Client: What sequences are we working with?

Consultant: The target is hemerythrin from Pseudomonadota, possibly just one domain of it: MSDSQSSAIPEIDIRNLVPVQRHAKIFEMVGSLKPGGAFVFINDHDPKPLHYQLEAEHPKQFSWTYLESGPHAWKIRIGKPAQ

The starting binder is an antibody Fv: VH: EVKLHQSGAELVNPGASVKISCKAPGYDFTYQLMEWVKQRPGHGLEWIGEILLPRGTTNYNEKFKDKATFTADTSSNTAYMQLSSLTSDDSAVYYCAKFYIVYWGQGTTVTVSS VL: DIELTQSPSSMYASLGERVTITCKASQDIELAVNWFQQKPGKSPKTLIYHTKFLKDGVPSRFSGSGSGQDYSLIISSLEFEDMGIYYCLQSYGSPYTFGGGTKLELK

Backbone model:
């Protein structure tokens, strides 16, 4: 906690949302990203459907990084490259 | 479009090992996972497993856990699959793939001599 | 393992016909279905990913639909270059698994 606030990347746990709300929340956050910005989300399974849709709707515009890859939690960083 | 380039065909003896390479284009900030697929006539397609780059974490199909070994050279964006203790059942075309098997390599034919 | 049952296993169709190929999963796979075509001696070519997204460079006569366990690939008007074998695959669960294929031949 001490030094992370100045470089704080928003982190959202979507495990308590139903699938349609997870999708809506993630794409709301994607739409808010500025160049060089990023956020992290935590899911209870591998969120490949979100990754497929992100690339279909915004080809080559966002990074996708597995910070954790199961088996109990998946933690994904989505970033918008600096322009 | 992600272009994957695989190493050439192999003719190998039973009991030997073979190492197949798959080179991905430069920086790939979107598709960290490299998938490997086996195709043999009469047996369809089978997912062998995947490697997460650059970390190197692997996930094998249990069927291939004692057959295949994944490695990578992150500086050259090249993934490798080694197949060991080759038998005629290992004669197949092997593919690398990216983006959860959306982008396919051109395939590498392995023929285990009889 | 998640099983994919693809139907039909083979079919004949005429140029200009509408073709439908189905893929039934043994469980809900949350739209994580890709469709690819393979011609003899060639590498696979993805047509559709995530149920309905057309891969860049694929003709618009190809489309996909489905949800839950039931998915379809549709060719709205068959063309000569569409002959080959069509496969579904699921990337929802490990291990990833493939349908048995549908061989599409001209009448």
């Amino acid at each position: 906690m001490s030094d992370s606030q100045s470089s704080a990347i928003p982190e959202i746990d979507i495990r308590n949302l139903v699938p349609v709300q997870r999708h809506a929340k993630i794409f709301e956050m994607v739409g808010s990203l500025k160049p060089g910005g990023a956020f992290v989300f935590i899911n209870d399974h591998d969120p490949k459907p979100l990754h497929y849709q992100l690339e279909a709707e915004h080809p080559k515009q966002f990074s996708w990084t597995y910070l954790e890859s199961g088996p109990h939690a998946w933690k994904i960083r989505i970033g918008k490259p600096a322009q | 479009e992600v272009k994957l380039h695989q190493s050439g065909a192999e003719l190998v003896n039973p009991g030997a090992s073979v190492k197949i390479s798959c080179k991905a284009p430069g920086y790939d900030f979107t598709y960290q996972l490299m998938e490997w697929v086996k195709q043999r006539p009469g047996h369809g397609l089978e997912w062998i497993g995947e490697i997460l780059l650059p970390r190197g974490t692997t996930n094998y199909n249990e069927k291939f856990k004692d057959k295949a070994t994944f490695t990578a050279d992150t500086s050259s964006n090249t993934a490798y699959m080694q197949l060991s203790s080759l038998t005629s059942d290992d004669s197949a075309v092997y593919y690398c793939a990216k983006f959860y098997i959306v982008y396919w390599g051109q395939g590498t034919t392995v023929t285990v001599s009889s | 393992d998640i099983e994919l049952t693809q139907s039909p296993s083979s079919m004949y169709a005429s140029l200009g016909e509408r073709v439908t190929i189905t893929c039934k999963a043994s469980q809900d796979i949350e739209l994580a279905v890709n469709w690819f075509q393979q011609k003899p001696g060639k590498s696979p070519k993805t047509l559709i990913y995530h149920t309905k997204f057309l891969k860049d460079g694929v003709p618009s006569r190809f489309s996909g639909s489905g949800s839950g366990q039931d998915y379809s690939l549709i060719i709205s008007s068959l063309e000569f270059e569409d002959m080959g074998i069509y496969y579904c695959l699921q990337s929802y669960g490990s291990p990833y698994t493939f349908g048995g294929g549908t061989k599409l031949e001209l009448k």

Client: Where is the site?

Consultant: It covers the target's helical residues Lys48, Pro49, His51, Tyr52, Gln53, Glu55 and Ala56, strand residues Trp64, Thr65, Tyr66 and Ser69, and loop residues Asp46 and Lys60. Numbering is sequential along each chain, with no antibody scheme. Every structure and outcome here is computed, not measured. Each round is compared with the incumbent, the best design so far.

Client: What does VL His50 to Val do?

Consultant: Predicted affinity falls sharply. The histidine, in CDR-L2, rests against target Pro49 and Tyr52. The variant cannot be placed reliably, but a short, branched valine may be a poor substitute for that flat ring.

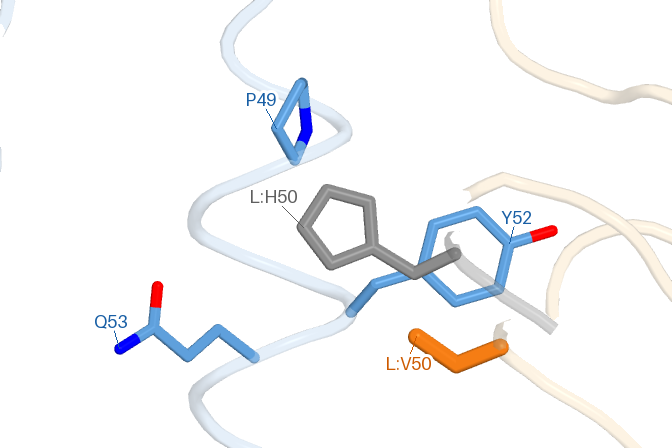
VL His50 to Val near target Pro49, Tyr52 and Gln53, with the old side chain gray, the new orange and target residues blue. The close-ups each come from a single predicted structure, whose polar contacts are dashed; a bond that most other predictions lack is treated as absent in the text.

Client: And VH Leu33 to Tyr, VH Tyr100 to Pro and VL Phe53 to Tyr together?

Consultant: The design ranks far lower, with no dependable structure. In the incumbent, VH Leu33 touches target Tyr66, and VL Phe53 touches target Gln53 and Ala56. VH Tyr100, in CDR-H3, nestles among target Lys48, His51 and Tyr52 and hydrogen-bonds to His51 and Tyr66. Proline cannot supply those side-chain bonds, though the blame cannot be divided.

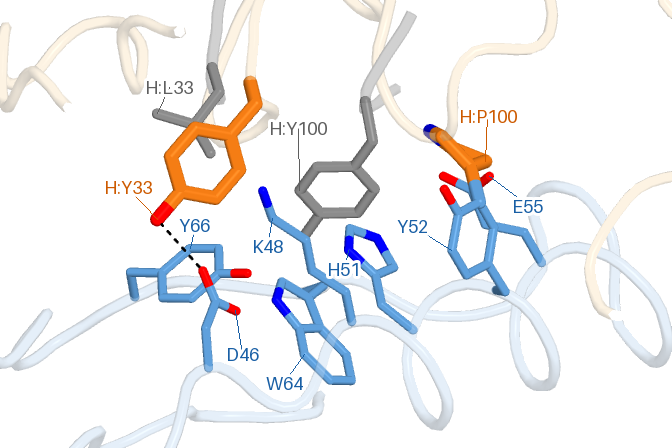
VH Tyr100 to Pro and Leu33 to Tyr near target Lys48, His51, Tyr52 and Tyr66.

Client: What about VL Phe53 to Tyr alone?

Consultant: Predicted affinity is higher, making this the incumbent. The CDR-L2 ring still lies against target Gln53 and Ala56, while VH Phe29 loses contacts elsewhere. A hydroxyl may suit the polar glutamine's neighborhood, but the contacts do not explain the gain.

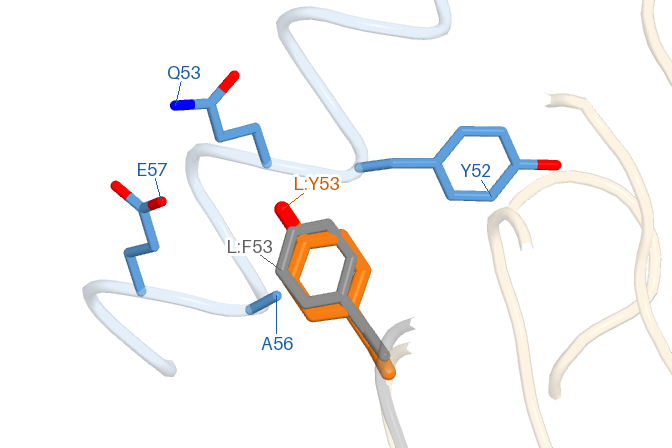
VL Phe53 to Tyr near target Tyr52, Gln53, Ala56 and Glu57.

Client: How does VL Tyr96 to Asp fare?

Consultant: It is computed to be strongly unfavorable. The CDR-L3 tyrosine touches and hydrogen-bonds to target Lys48. Aspartate could in principle pair with lysine, but no credible binding arrangement emerges. Partly burying a charge may cost more than it returns.

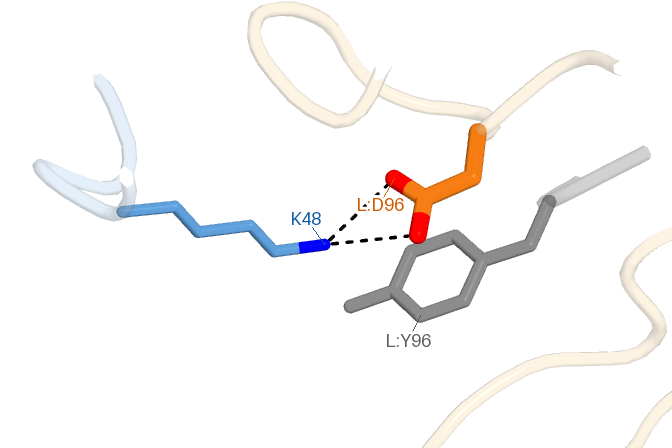
VL Tyr96 to Asp beside target Lys48.

Client: Suppose we combine VH Thr30 to Ile, Phe99 to Leu and Tyr100 to Phe?

Consultant: The modelled interface deteriorates badly, and the binder's position becomes uncertain. In the incumbent, VH Thr30 bonds through its backbone to target His51 and touches Glu55, while VH Phe99 covers target His51, Tyr52 and Glu55. Losing that ring, or the hydroxyl of VH Tyr100, could matter, but neither is isolated here.

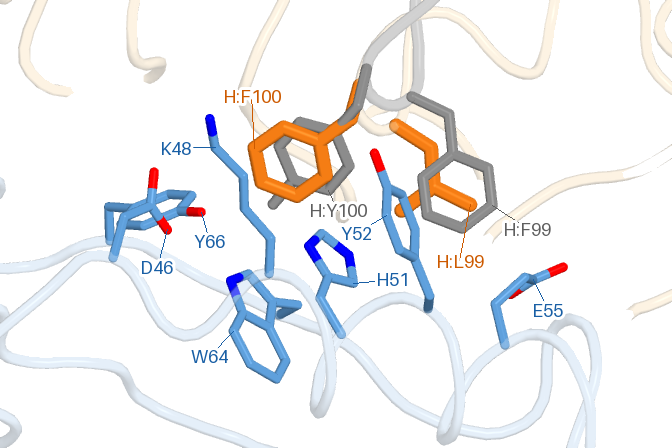
VH Tyr100 to Phe and Phe99 to Leu near target His51, Tyr52, Glu55 and Tyr66.

Client: And VH Leu52 to Phe, Arg55 to Met and Tyr100 to Ile?

Consultant: Predicted affinity is much lower, without a trustworthy structure. In CDR-H2, VH Leu52 touches target Tyr66 and VH Arg55 bonds to the backbone of target Leu67. The swaps enlarge the first, remove the second's polar tip and strip VH Tyr100 of ring and hydroxyl. Any could contribute.

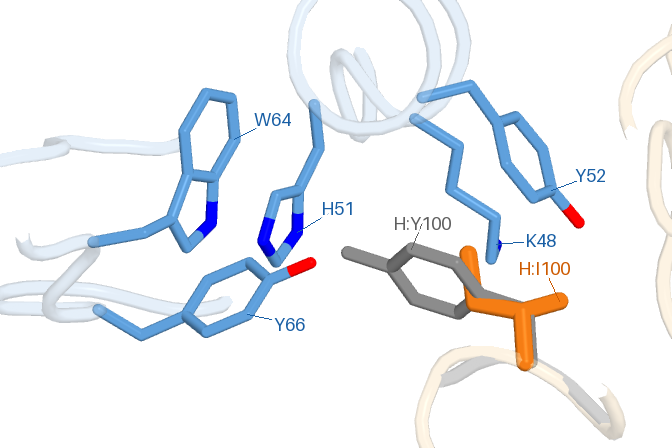
VH Tyr100 to Ile, laid onto the earlier design's pose, near target Lys48, His51, Tyr52 and Tyr66.

Client: What happens with VL Ala32 to Met?

Consultant: Predicted affinity rises substantially, and the swap is kept. The CDR-L1 alanine makes no lasting target contact, whereas methionine reaches target Lys48 and Pro49. Its flexible, nonpolar chain probably fills unused space against the lysine's hydrocarbon stem and the proline ring.

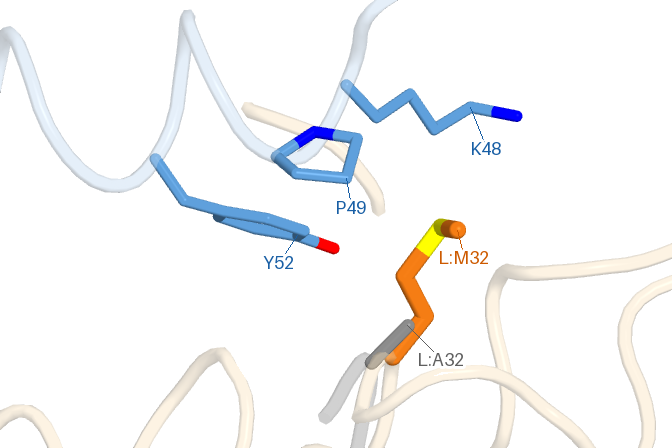
VL Ala32 to Met near target Lys48, Pro49 and Tyr52.

Client: What about VH Tyr100 to Phe by itself?

Consultant: It ranks far lower. The ring still meets target Lys48, His51 and Tyr52, but the hydrogen bonds to His51 and Tyr66 vanish. VH Arg55 also loses a bond to the backbone of target Tyr66. Since only a hydroxyl is removed, that group appears to be a key anchor linking the target's helix and strand.

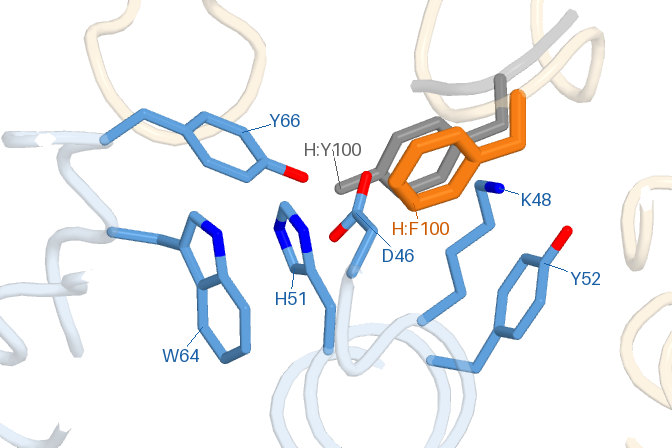
VH Tyr100 to Phe near target Lys48, His51, Tyr52 and Tyr66.

Client: And VL His50 to Ile?

Consultant: The modelled interface deteriorates markedly. Isoleucine still touches target Pro49 and Tyr52, but nearby VL Tyr53 loses contact with target Tyr52 and Gln53. Taken with the valine result, this suggests that branched aliphatic side chains fit worse here than a flat, polar ring.

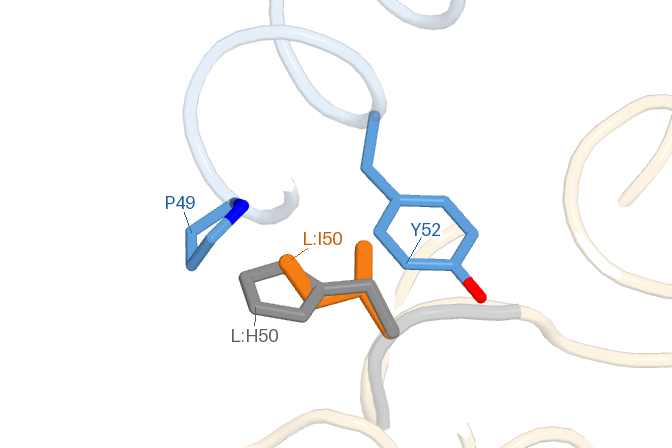
VL His50 to Ile near target Pro49 and Tyr52.

Client: How about VH Gln32 to Asp, Arg55 to Phe and Tyr100 to Pro?

Consultant: Predicted affinity falls steeply, and no placement is convincing. In the incumbent, VH Gln32 touches target Thr65 and bonds to the backbone of Tyr66, while VH Arg55 bonds to the backbone of target Tyr66 and Leu67. Losing the VH Tyr100 hydroxyl might be enough, so the other swaps cannot be judged.

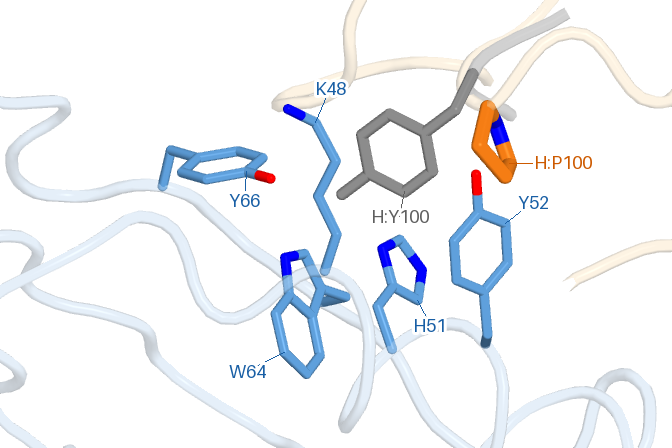
VH Tyr100 to Pro, laid onto the earlier design's pose, near target Lys48, His51, Tyr52 and Tyr66.

Client: What does VL Tyr96 to Phe do?

Consultant: Predicted affinity is essentially unchanged, so the incumbent stays. The hydrogen bond to target Lys48 gives way to nonpolar contact with it. This hydroxyl seems dispensable, so aspartate's problem is more likely its charge or lost hydrophobic bulk.

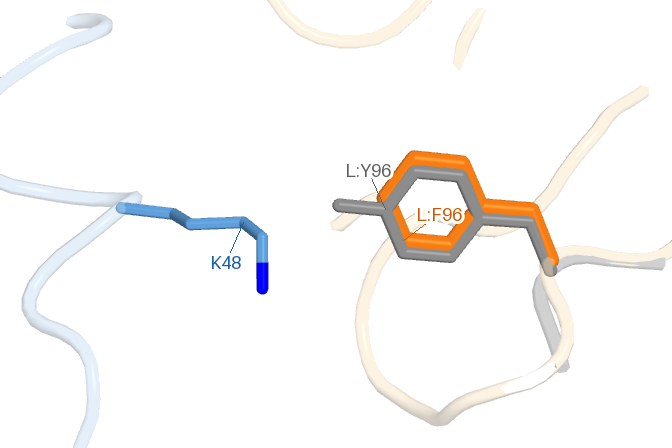
VL Tyr96 to Phe beside target Lys48.

Client: And VL Tyr49 to Val?

Consultant: That is computed to be highly unfavorable. This framework tyrosine touches target Tyr52 and Ala56 and bonds to the Ala56 backbone. Valine retains only the Tyr52 contact, apparently lacking the reach. VL Tyr53 also loses contact with target Tyr52, and VH Thr30 loses a bond to the backbone of target Phe62.

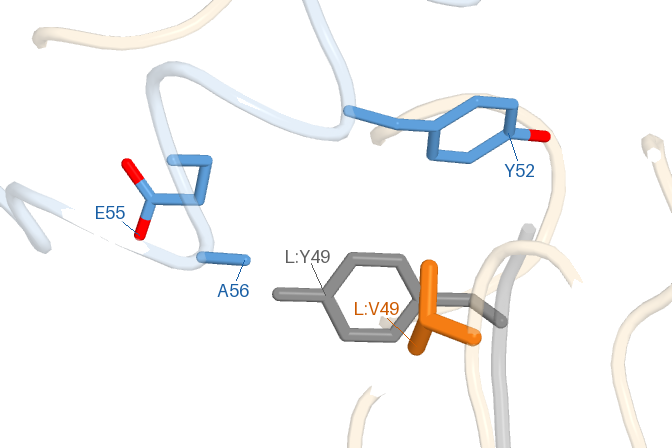
VL Tyr49 to Val near target Tyr52, Glu55 and Ala56.

Client: What about VH Tyr31 to Ser?

Consultant: It ranks about level and is not adopted. The CDR-H1 tyrosine touches and hydrogen-bonds to target Glu55, whereas serine only grazes target His51. VH Thr30 and Arg55 also lose bonds to the target backbone. These interactions seem to contribute little overall.

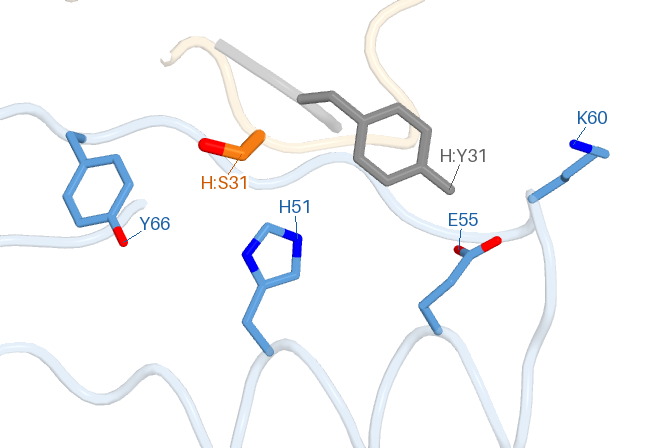
VH Tyr31 to Ser near target His51, Glu55, Lys60 and Tyr66.

Client: And VH Tyr31 to Ser with Gln32 to Asn and Tyr100 to Pro?

Consultant: Predicted affinity is far lower, and the complex is poorly defined. Serine alone is neutral, so suspicion falls on the others. Asparagine may be too short for the glutamine's bond to the target Tyr66 backbone, and proline removes the apparent CDR-H3 anchor.

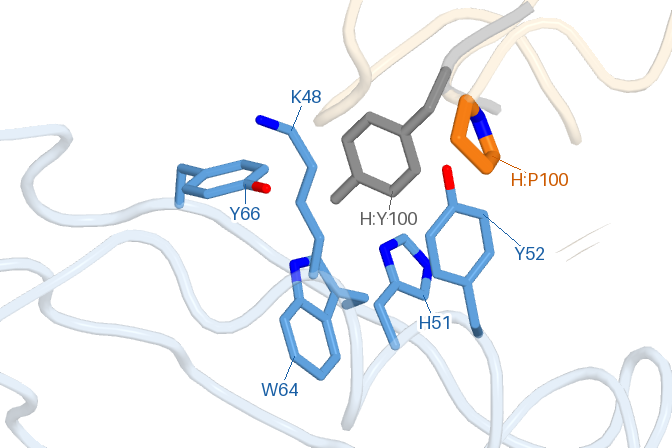
VH Tyr100 to Pro, laid onto the earlier design's pose, near target Lys48, His51, Tyr52 and Tyr66.

Client: What comes of VH Phe29 to Ile, VH Tyr31 to Gly and VL Tyr96 to Leu?

Consultant: The modelled interface improves, and all three swaps carry forward. VH Ile29 gives up the phenylalanine's contact with target Ser63, and VL Leu96 only brushes target Lys48, without the hydrogen bond. VH Gly31 trades the target Glu55 contacts for a backbone-to-backbone bond with target Tyr66.

Nearby, VH Gln32 leaves target Thr65 and bonds to the Trp64 backbone, while VH Thr30 loses its bonds to target His51 and Phe62. Glycine's flexibility may let CDR-H1 settle against the strand, but no single swap can take the credit.

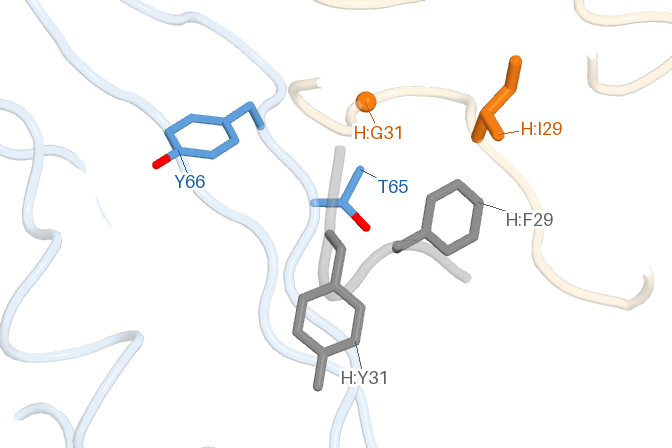
VH Tyr31 to Gly and Phe29 to Ile near target Thr65 and Tyr66, with the old binder laid onto the new pose.

Client: How about VH Gln32 to Asp, VH Tyr100 to Phe and VL Tyr49 to Asp?

Consultant: The combination ranks much lower and yields no reliable structure. It threatens the VH Gln32 bond to target Trp64, the VH Tyr100 bonds to target His51 and Tyr66, and the VL Tyr49 contacts with target Tyr52 and Ala56. The VH Tyr100 swap is costly alone, and new negative charges near target Glu55 may add to the damage.

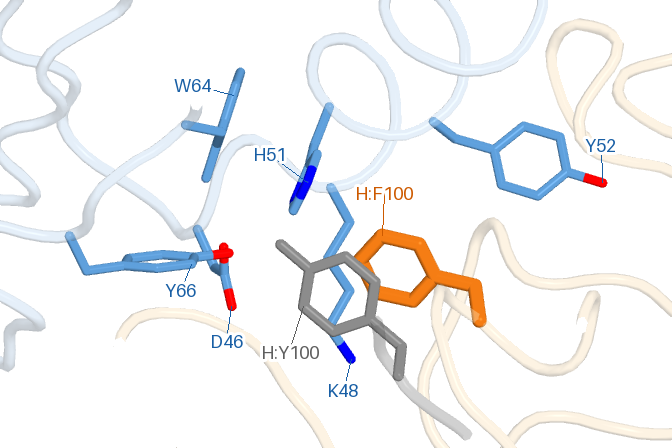
VH Tyr100 to Phe near target Lys48, His51, Tyr52 and Tyr66.

Client: And VH Arg55 to Phe?

Consultant: Predicted affinity hardly moves, so arginine stays. In this incumbent neither side chain holds a steady target contact, which probably explains the tolerance.

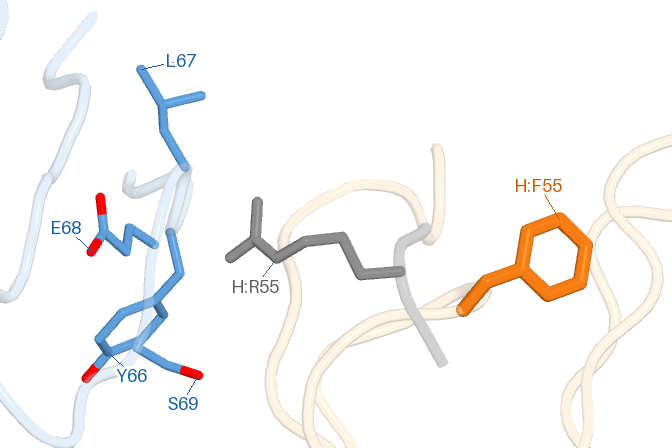
VH Arg55 to Phe near target Tyr66, Leu67, Glu68 and Ser69.

Client: Which design is best overall?

Consultant: The one with VH Ile29 and Gly31 plus VL Met32, Tyr53 and Leu96. It ranks far higher than the start, with a confidently modelled interface: VH: EVKLHQSGAELVNPGASVKISCKAPGYDITGQLMEWVKQRPGHGLEWIGEILLPRGTTNYNEKFKDKATFTADTSSNTAYMQLSSLTSDDSAVYYCAKFYIVYWGQGTTVTVSS VL: DIELTQSPSSMYASLGERVTITCKASQDIELMVNWFQQKPGKSPKTLIYHTKYLKDGVPSRFSGSGSGQDYSLIISSLEFEDMGIYYCLQSYGSPLTFGGGTKLELK

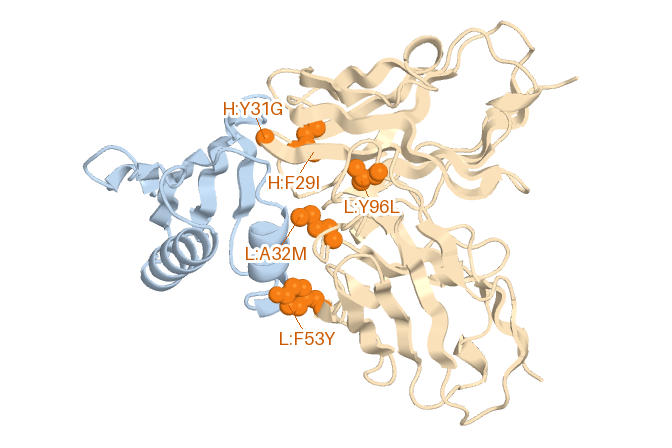
The whole final complex, with the target pale blue, the binder pale orange and side chains that differ from the start as orange spheres.

Client: So what does this target want from a binder?

Consultant: The predictions favor a tyrosine at VH 100, its hydroxyl bridging target His51 and Tyr66. Along the target helix, they favor a long nonpolar side chain at VL 32 against Lys48 and Pro49, histidine at VL 50 against Pro49 and Tyr52, and tyrosines at VL 49 and 53 reaching Ala56.

Along the strand, the best model has VH Gly31 and Gln32 bonding to the target backbone, with VH Leu33 and Leu52 against target Tyr66. VH Phe99 covers the helix, VH Tyr103 bonds to target Glu55, and VL Ser91 bonds to target Lys48 and Tyr52, though none of these three is varied alone.

VH 31, VH 55 and VL 96 appear more forgiving. The predictions argue against aspartate at VL 96, valine or isoleucine at VL 50, valine at VL 49, and any loss of the VH Tyr100 hydroxyl.